# Side-chain preferences of a minibinder against NinB

The target was the NinB protein: MKWVNAIGYSIQPCEKQGWSILTLRLMTPQDKLDGIIKLLKGKFNLVLKRYEKPRSLNANAYAWVLMDKIAQKLGISKEEVYVRAVKQVGVFNPLNVDIAAYERFKQNWGRHGLGWIVDRLGNDGVKVYFNAYYGSSVYTSSEMARLIDWIVEEAKQQGIDTMTPAERARLIDEWGKGNGNQEGK

The starting minibinder was: MEKLTQKELKKLFKKLKKAIEKYKKLAKKSDKDRIILRYLVAKYLKALAIYYTKFDDDVPEYIDFNDN

Co-folded model of the target and the binder:
């Protein structure tokens, strides 16, 4: 559902009994509003809702929203999209465990959240070798920027709307600053 | 760390869980805290691998890395 925000109103009587005229000051350009109204044609429902300050997605949340959209376009899982991204730009540790321990380790690591992935490399008959990928929630701002750049490029190739360069810069800056009382740009 | 007993490793997991949960909240906040968090998670990762290799038992602690 798309919202148009209003910051003022007046209500006037209408010459038709039981009807009212509602005039709204809308925070949208006239040409965009005209385009919206033309699509409604004739009678339409009007929904008035208390203003809720928009929640800004942090960089990690945005990355997963885009990865979900890419996954839907490609007909694969979000985890597969994430694995493709992190093989290019990702953060991992190489590791090994005894063969008998591998599935318990993999299951435990994966329980930590989406993106906590074990990528098996092989075995030597005693140990399984793999890369254990960290979930993107623990990425630094430089790591998050590389992840977002890869994901944005992939999303563009799939025809998905993406953030502007200015919004990207703001999200990455906020990711790296923390609660030091600094504001976004 | 490979030489720790099962009891000592369980103690380590409790310490790591506390530290990780602290820095997980701080890591939402700054790169400095994320670097510390990454170090702690790397220690946890190594301890986890050692534990599952040495003991046919599950780890005693669950760490939730999801942001709320």
């Amino acid at each position: 559902m798309k919202w148009v925000n209003a910051i003022g109103y007046s209500i006037q009587p209408c010459e038709k009994q039981g009807w009212s005229i509602l005039t709204l000051r809308l925070m949208t350009p006239q040409d965009k509003l005209d385009g919206i109204i033309k699509l409604l044609k004739g009678k339409f429902n009007l929904v008035l809702k208390r203003y809720e300050k928009p929640r800004s997605l942090n960089a990690n949340a945005y990355a997963w929203v885009l990865m979900d959209k890419i996954a839907q376009k490609l007909g694969i899982s979000k985890e597969e999209v994430y694995v493709r991204a992190v093989k290019q730009v990702g953060v991992f540790n190489p590791l090994n465990v005894d063969i008998a321990a591998y599935e318990r380790f993999k299951q435990n690591w994966g329980r930590h959240g989406l993106g906590w992935i074990v990528d098996r490399l092989g075995n030597d008959g005693v140990k399984v070798y793999f890369n254990a990928y960290y979930g993107s929630s623990v990425y630094t701002s430089s790591e998050m920027a590389r992840l977002i750049d890869w994901i944005v490029e992939e999303a563009k190739q799939q025809g998905i709307d993406t953030m502007t360069p200015a919004e990207r810069a703001r999200l990455i800056d906020e990711w790296g600053k923390g609660n030091g009382n600094q504001e976004g740009k | 760390m490979e030489k720790l007993t099962q009891k000592e490793l369980k103690k380590l997991f409790k310490k790591l869980k506390k530290a990780i949960e602290k820095y997980k909240k701080l890591a939402k906040k700054s790169d400095k805290d994320r670097i510390i968090l990454r170090y702690l998670v790397a220690k946890y990762l190594k301890a986890l691998a050692i534990y599952y290799t040495k003991f046919d038992d599950d780890v005693p602690e669950y760490i939730d890395f999801n942001d709320n």

All structures were modeled rather than measured, so every effect on binding should be read as a prediction.

## The start of helix 2 and the flanking loops

The first mutant was Asp31→Asn/Asp58→Glu/Phe65→Arg. Binder Asp31 had hydrogen-bonded to NinB's Ser141 and Gly176, Phe65 had rested against its His112 and Trp116, and Asp58 had no regular partner. Predicted affinity decreased. Asn31 kept Ser141 but lost Gly176, Arg65 retained its predecessor's neighbors, and the binder shifted. Removing either the carboxylate or the aromatic ring may have unsettled it.

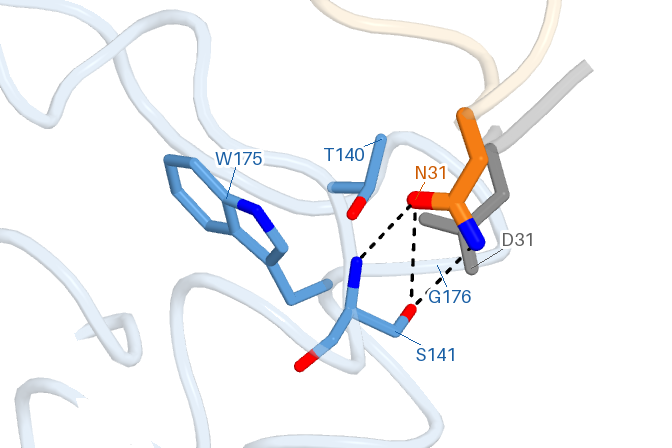
Asp31→Asn near Thr140, Ser141 and Gly176, with the old side chain gray, the new one orange and target residues blue. These views use one predicted model apiece and draw its polar contacts as dashes; the text follows the consensus of the predictions, so the two can differ.

Lys29→Arg/Ala49→Val/Asp57→Tyr altered backbone hydrogen-bond partners of the target's Gly178 and Asn179 (Lys29) and Arg104 (Asp57), along with a neighbor of its Phe105 (Ala49). This mutant also scored below the starting design. Val49 additionally reached Val97, but the binder moved and those hydrogen bonds disappeared, perhaps outweighing the new packing.

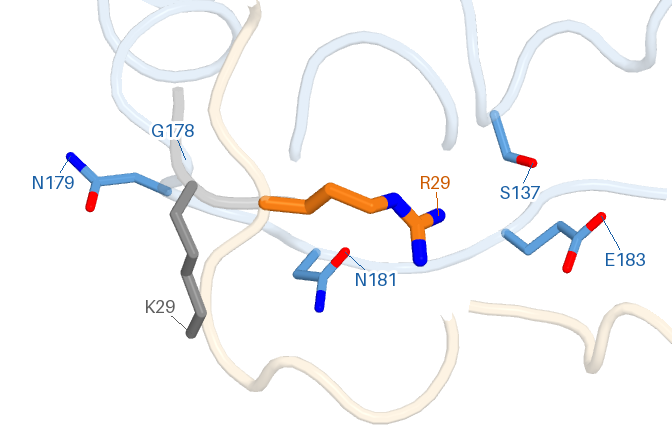
Lys29→Arg with target Gly178, Asn179 and Asn181.

Lys29→Met/Asp31→Glu/Ala49→Met revisited the residues facing NinB's Gly178, Ser141 and Phe105, respectively. Predicted binding was essentially unchanged, and the mutations were not kept. Glu31 preserved the bonds to Ser141 and Gly176, suggesting that a longer acid could serve there, while Met49 turned toward Leu95, Asn96 and Val97.

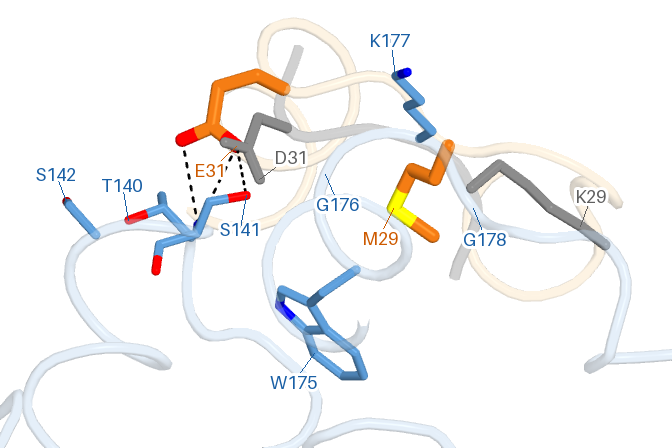
Asp31→Glu and Lys29→Met beside target Ser141, Gly176 and Gly178.

## The face around Phe105 and Trp109

In Tyr44→Trp/Leu48→Met/Asn66→Asp, the original tyrosine had contacted target Trp109 and His112, the leucine Phe105 and Asn108, and the asparagine only the edge of His112. Predicted affinity increased, making this mutant the current lead. Trp44 stayed against His112, Met48 added Trp109, and Asp66 met Gly113 and hydrogen-bonded to the Leu114 backbone. A flexible methionine among aromatic rings and a better-secured tail were both plausible contributors.

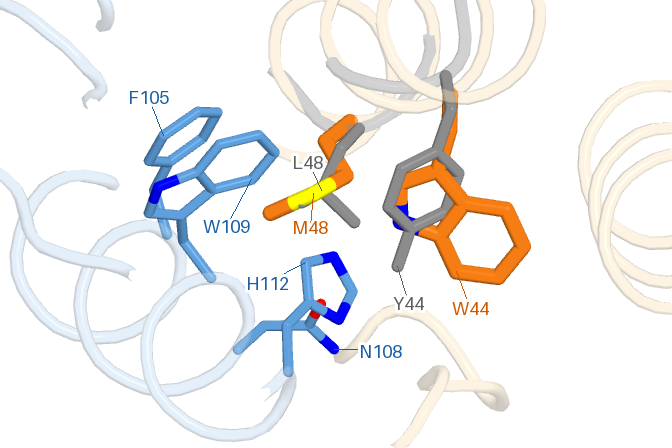
Leu48→Met and Tyr44→Trp against target Phe105, Asn108, Trp109 and His112.

Leu45→Phe/Asp56→Trp/Phe65→Ile followed. Leu45 had nestled among NinB's Asn93, Leu95, Phe105, Trp109 and Ala132, Asp56 had formed a salt bridge with Arg104, and Phe65 had covered His112, Trp116 and Val138. The mutant was predicted to bind more weakly than the current lead. Phe45 swung away from Asn93, Leu95 and Ala132 toward Asn108 and His112, as though its ring did not fit. The salt bridge and the contact between residue 65 and Val138 also vanished.

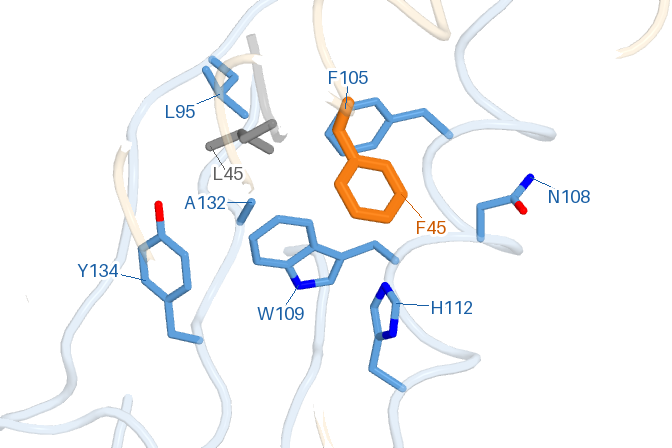
Leu45→Phe among target Leu95, Phe105, Trp109, His112 and Ala132.

Met48→Phe/Ala49→Ile/Phe55→Gln changed the methionine lying against target Phe105, Asn108 and Trp109, plus residues that merely brushed the Leu95 region and Arg104. Predicted binding was greatly reduced. Phe48 traded Trp109 for Arg104, and although Gln55 bonded to Asp98, the binder shifted and its Tyr52 left Phe105. Added bulk at 48 and 49 may have displaced the helix.

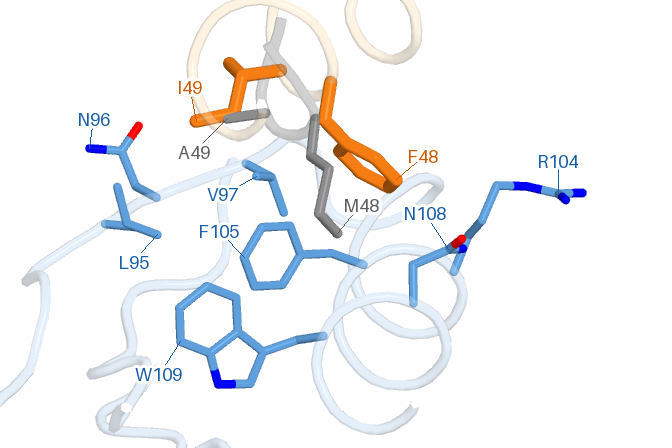
Met48→Phe and Ala49→Ile near target Leu95, Val97, Phe105 and Trp109.

## The end of helix 2 and the following loop

Val59→Lys replaced a binder loop residue that only grazed NinB's Asn108. Predicted affinity fell sharply. Lys59 found no lasting partner, and further along the tail Asp66 lost Gly113 and Leu114. Direct contacts at 59 did not explain so large an effect; the valine may have helped shape the loop.

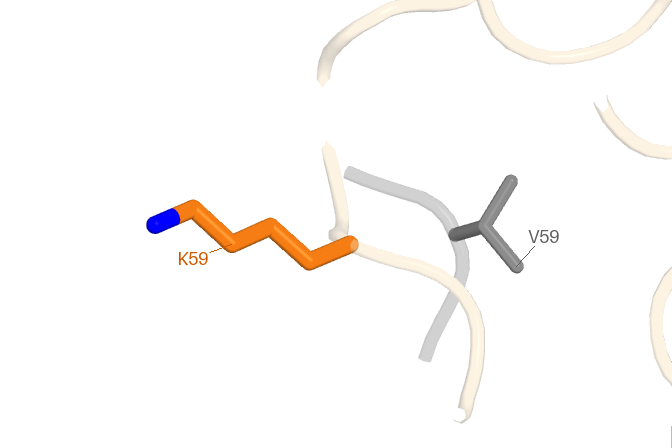
Val59→Lys, with the old binder overlaid on the new pose and no target residue near enough to draw.

Thr53→Asn concerned a residue in only marginal contact with target Val97, Asp98 and Lys127. It scored above the current lead and replaced it. Asn53 settled against Val97 and Asp98 and hydrogen-bonded to the Asp98 backbone, probably because its amide reached further than the threonine hydroxyl. Nearby, the backbones of binder residues 52, 55 and 56 engaged Arg104, while Asp56 gave up its salt bridge.

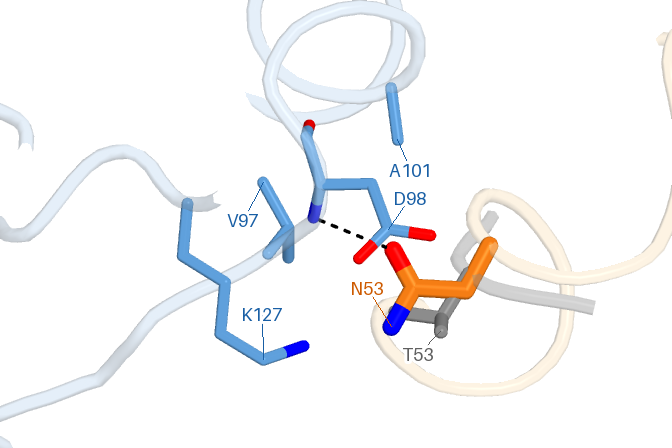
Thr53→Asn beside target Val97, Asp98 and Lys127.

Lys29→Pro/Tyr39→Lys/Asp57→Glu involved peripheral positions: Lys29 now only skirted NinB's Trp175 and Gly178, Asp57 skirted Arg104, and Tyr39 had no consistent contact. Predicted affinity held about level, and the current lead was retained. The replacements were equally detached, which probably explained the tolerance.

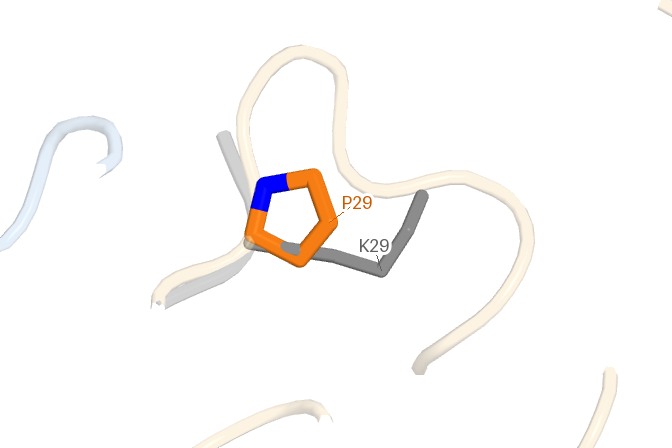
Lys29→Pro, with no target residue close enough to show.

Asp31→Val/Tyr52→Arg/Phe55→Tyr spanned helix 2. Asp31 had bonded to target Ser141 and Gly176, Tyr52 had lain against Ala101, Arg104 and Phe105 while hydrogen-bonding to Asn108, and the Phe55 backbone had bonded to Arg104. The mutant scored far below the current lead, and its position on NinB could not be modeled reliably. Valine lacks a hydrogen-bonding side chain and arginine might be repelled by Arg104, so both ends of the helix could have suffered.

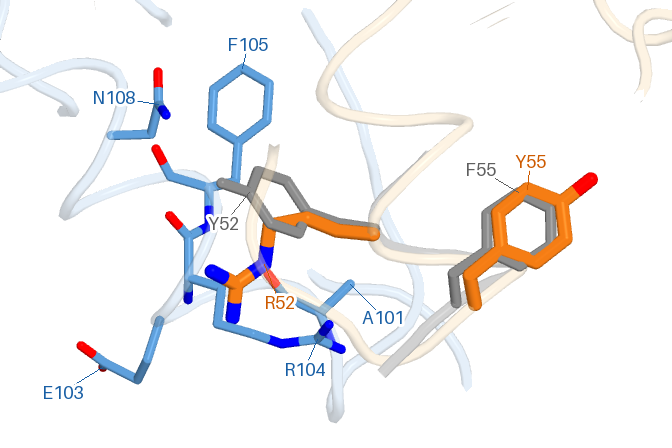
Tyr52→Arg and Phe55→Tyr near target Arg104, Phe105 and Asn108, overlaid on the earlier design's pose.

Asp31→His/Phe55→Ala/Phe65→Leu again changed partners of NinB's Ser141 and Arg104, together with the ring covering its His112, Trp116 and Val138. Predicted binding was severely reduced, and the placement was again uncertain. Although the cause was not isolated, every mutant lacking an acid at 31, or the phenylalanine at 65, had now fared worse.

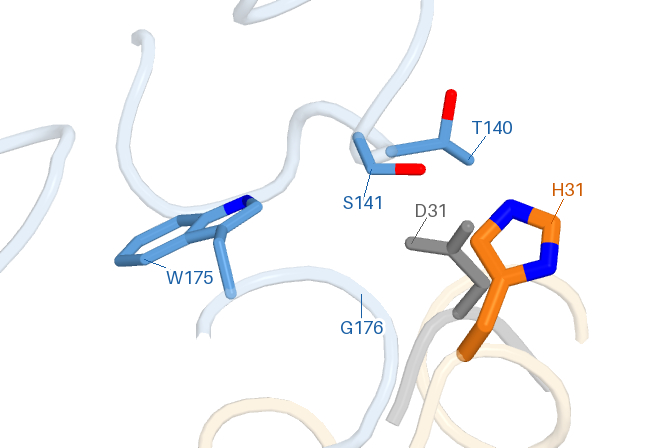
Asp31→His near target Thr140, Ser141 and Gly176, superposed on the earlier design's pose.

Lys29→Tyr/Asn53→Trp/Glu61→Arg combined the asparagine bonded to target Asp98 with residues on the fringes of Gly178 and Asn108. Predicted affinity decreased. Tyr29 and Arg61 remained peripheral, while Trp53 lost the hydrogen bond and hardly reached Asp98, suggesting that a compact polar group suited this spot better.

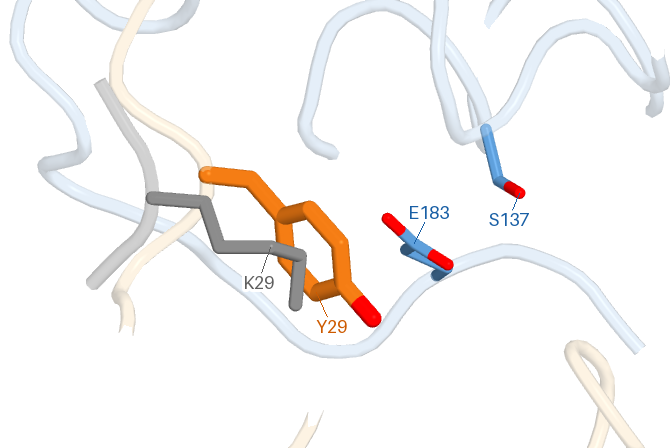
Lys29→Tyr with target Ser137 and Glu183.

## Along helix 2 and into the tail

Arg34→Ala/Met48→Val/Ile63→Glu altered the arginine touching NinB's Val138 and Trp175, the methionine at its Phe105 and Trp109, and an isoleucine whose backbone bonded to His112. This mutant was predicted to bind far more weakly. Ala34 lost Trp175, Val48 fell short of Trp109, and Glu63 disengaged. The shorter side chains probably left gaps, though each mutation's share was unknown.

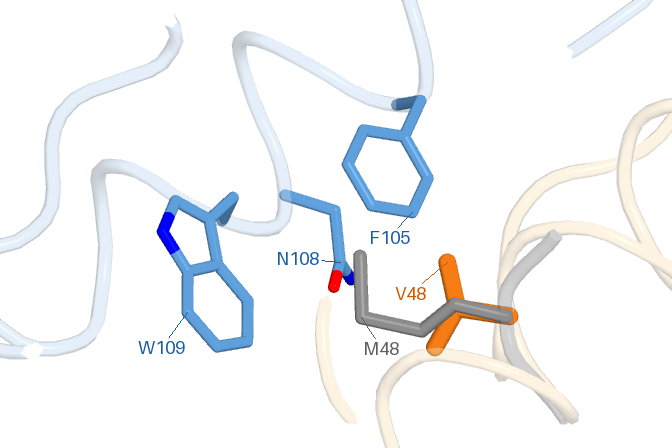
Met48→Val facing target Phe105, Asn108 and Trp109.

Asp57→Glu was next tested alone, at the margin of target Arg104. Predicted binding was unchanged, and the mutation was not adopted. Glu57 stayed peripheral, while Arg104 regained its salt bridge with binder Asp56 and lost its bond to the Tyr52 backbone, suggesting that these arrangements were roughly interchangeable.

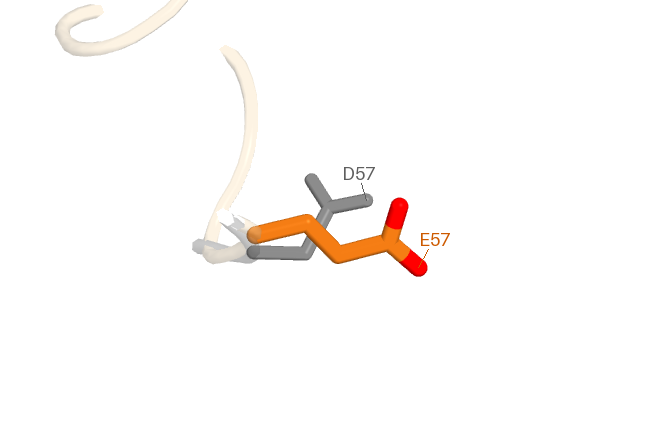
Asp57→Glu, with no target residue within drawing range.

In Ala42→Lys/Leu45→Met/Tyr62→His, the alanine had scarcely reached NinB's Asn93 and Tyr134, the leucine had occupied the patch around Leu95, Phe105 and Trp109, and the tyrosine had leaned on Arg111. Predicted binding improved, and this mutant became the current lead. Lys42 reached Asn93, Met45 kept all the leucine's neighbors except Ala132, and His62 left the interface. The lysine's reach or the methionine's pliability may have helped, but neither was tested alone.

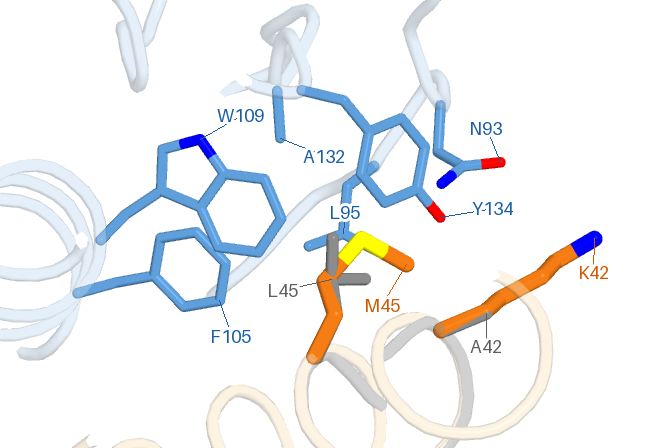
Leu45→Met and Ala42→Lys near target Asn93, Leu95, Phe105 and Trp109.

Met45→Tyr/Tyr52→Ser/Phe55→Leu changed the methionine in that patch, the tyrosine against target Phe105 and Asn108, and the phenylalanine whose backbone met Arg104. Predicted affinity dropped steeply. The binder shifted, Ser52 and Leu55 made only glancing contact, and Tyr45 abandoned Asn93 and Leu95 for His112, much as Phe45 had. New hydrogen bonds from Tyr45 apparently could not compensate for the lost packing.

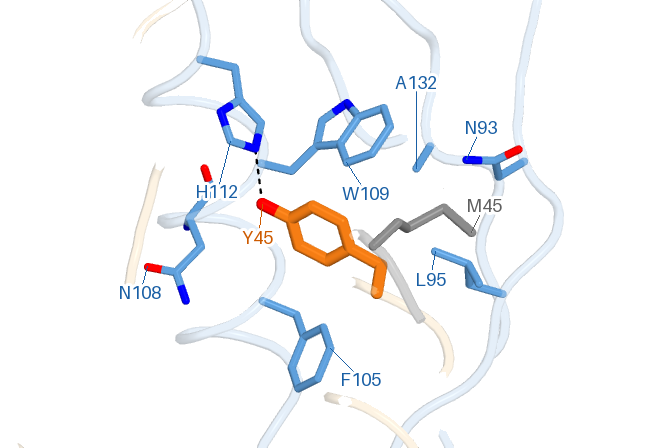
Met45→Tyr among target Asn93, Leu95, Phe105, Trp109 and His112.

## What NinB favored in a binder

The best design carried Ala42→Lys/Tyr44→Trp/Leu45→Met/Leu48→Met/Thr53→Asn/Tyr62→His/Asn66→Asp and scored far above the start, with a confidently predicted interface.

Its sequence was: MEKLTQKELKKLFKKLKKAIEKYKKLAKKSDKDRIILRYLVKKWMKAMAIYYNKFDDDVPEHIDFDDN

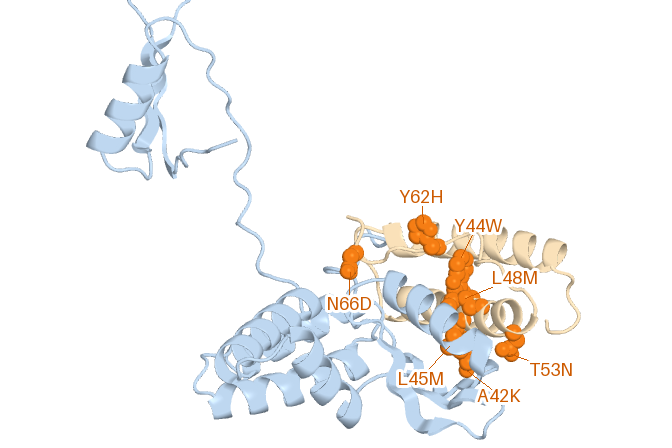
The final complex, with NinB pale blue, the binder pale orange and side chains differing from the start as orange spheres.

The predictions favored a helix with a nonpolar center and polar contacts at both ends. Centrally, flexible methionines at binder positions 45 and 48 suited NinB's Phe105 and Trp109, flanked by Val41, Lys42 against target Asn93, and Trp44 against His112. At one end, the favored residues were an acid at 31 for target Ser141 and Gly176, Arg34 for Trp175, and Arg38, never varied, for Glu143. At the other, they were Tyr52 against Phe105 and Asn108, and Asn53 for the Asp98 backbone. In the tail, Phe65 covered target His112 and Trp116, and Asp66 bonded to Leu114.

Positions 29, 39 and 57 tolerated some substitution. The predictions argued most directly against lysine at 59, since that mutation was tested alone. Evidence from combined mutations also disfavored aromatic rings at 45 or 48, short side chains at 34 or 48, tryptophan at 53, and loss of the acid at 31 or the rings at 52, 55 and 65.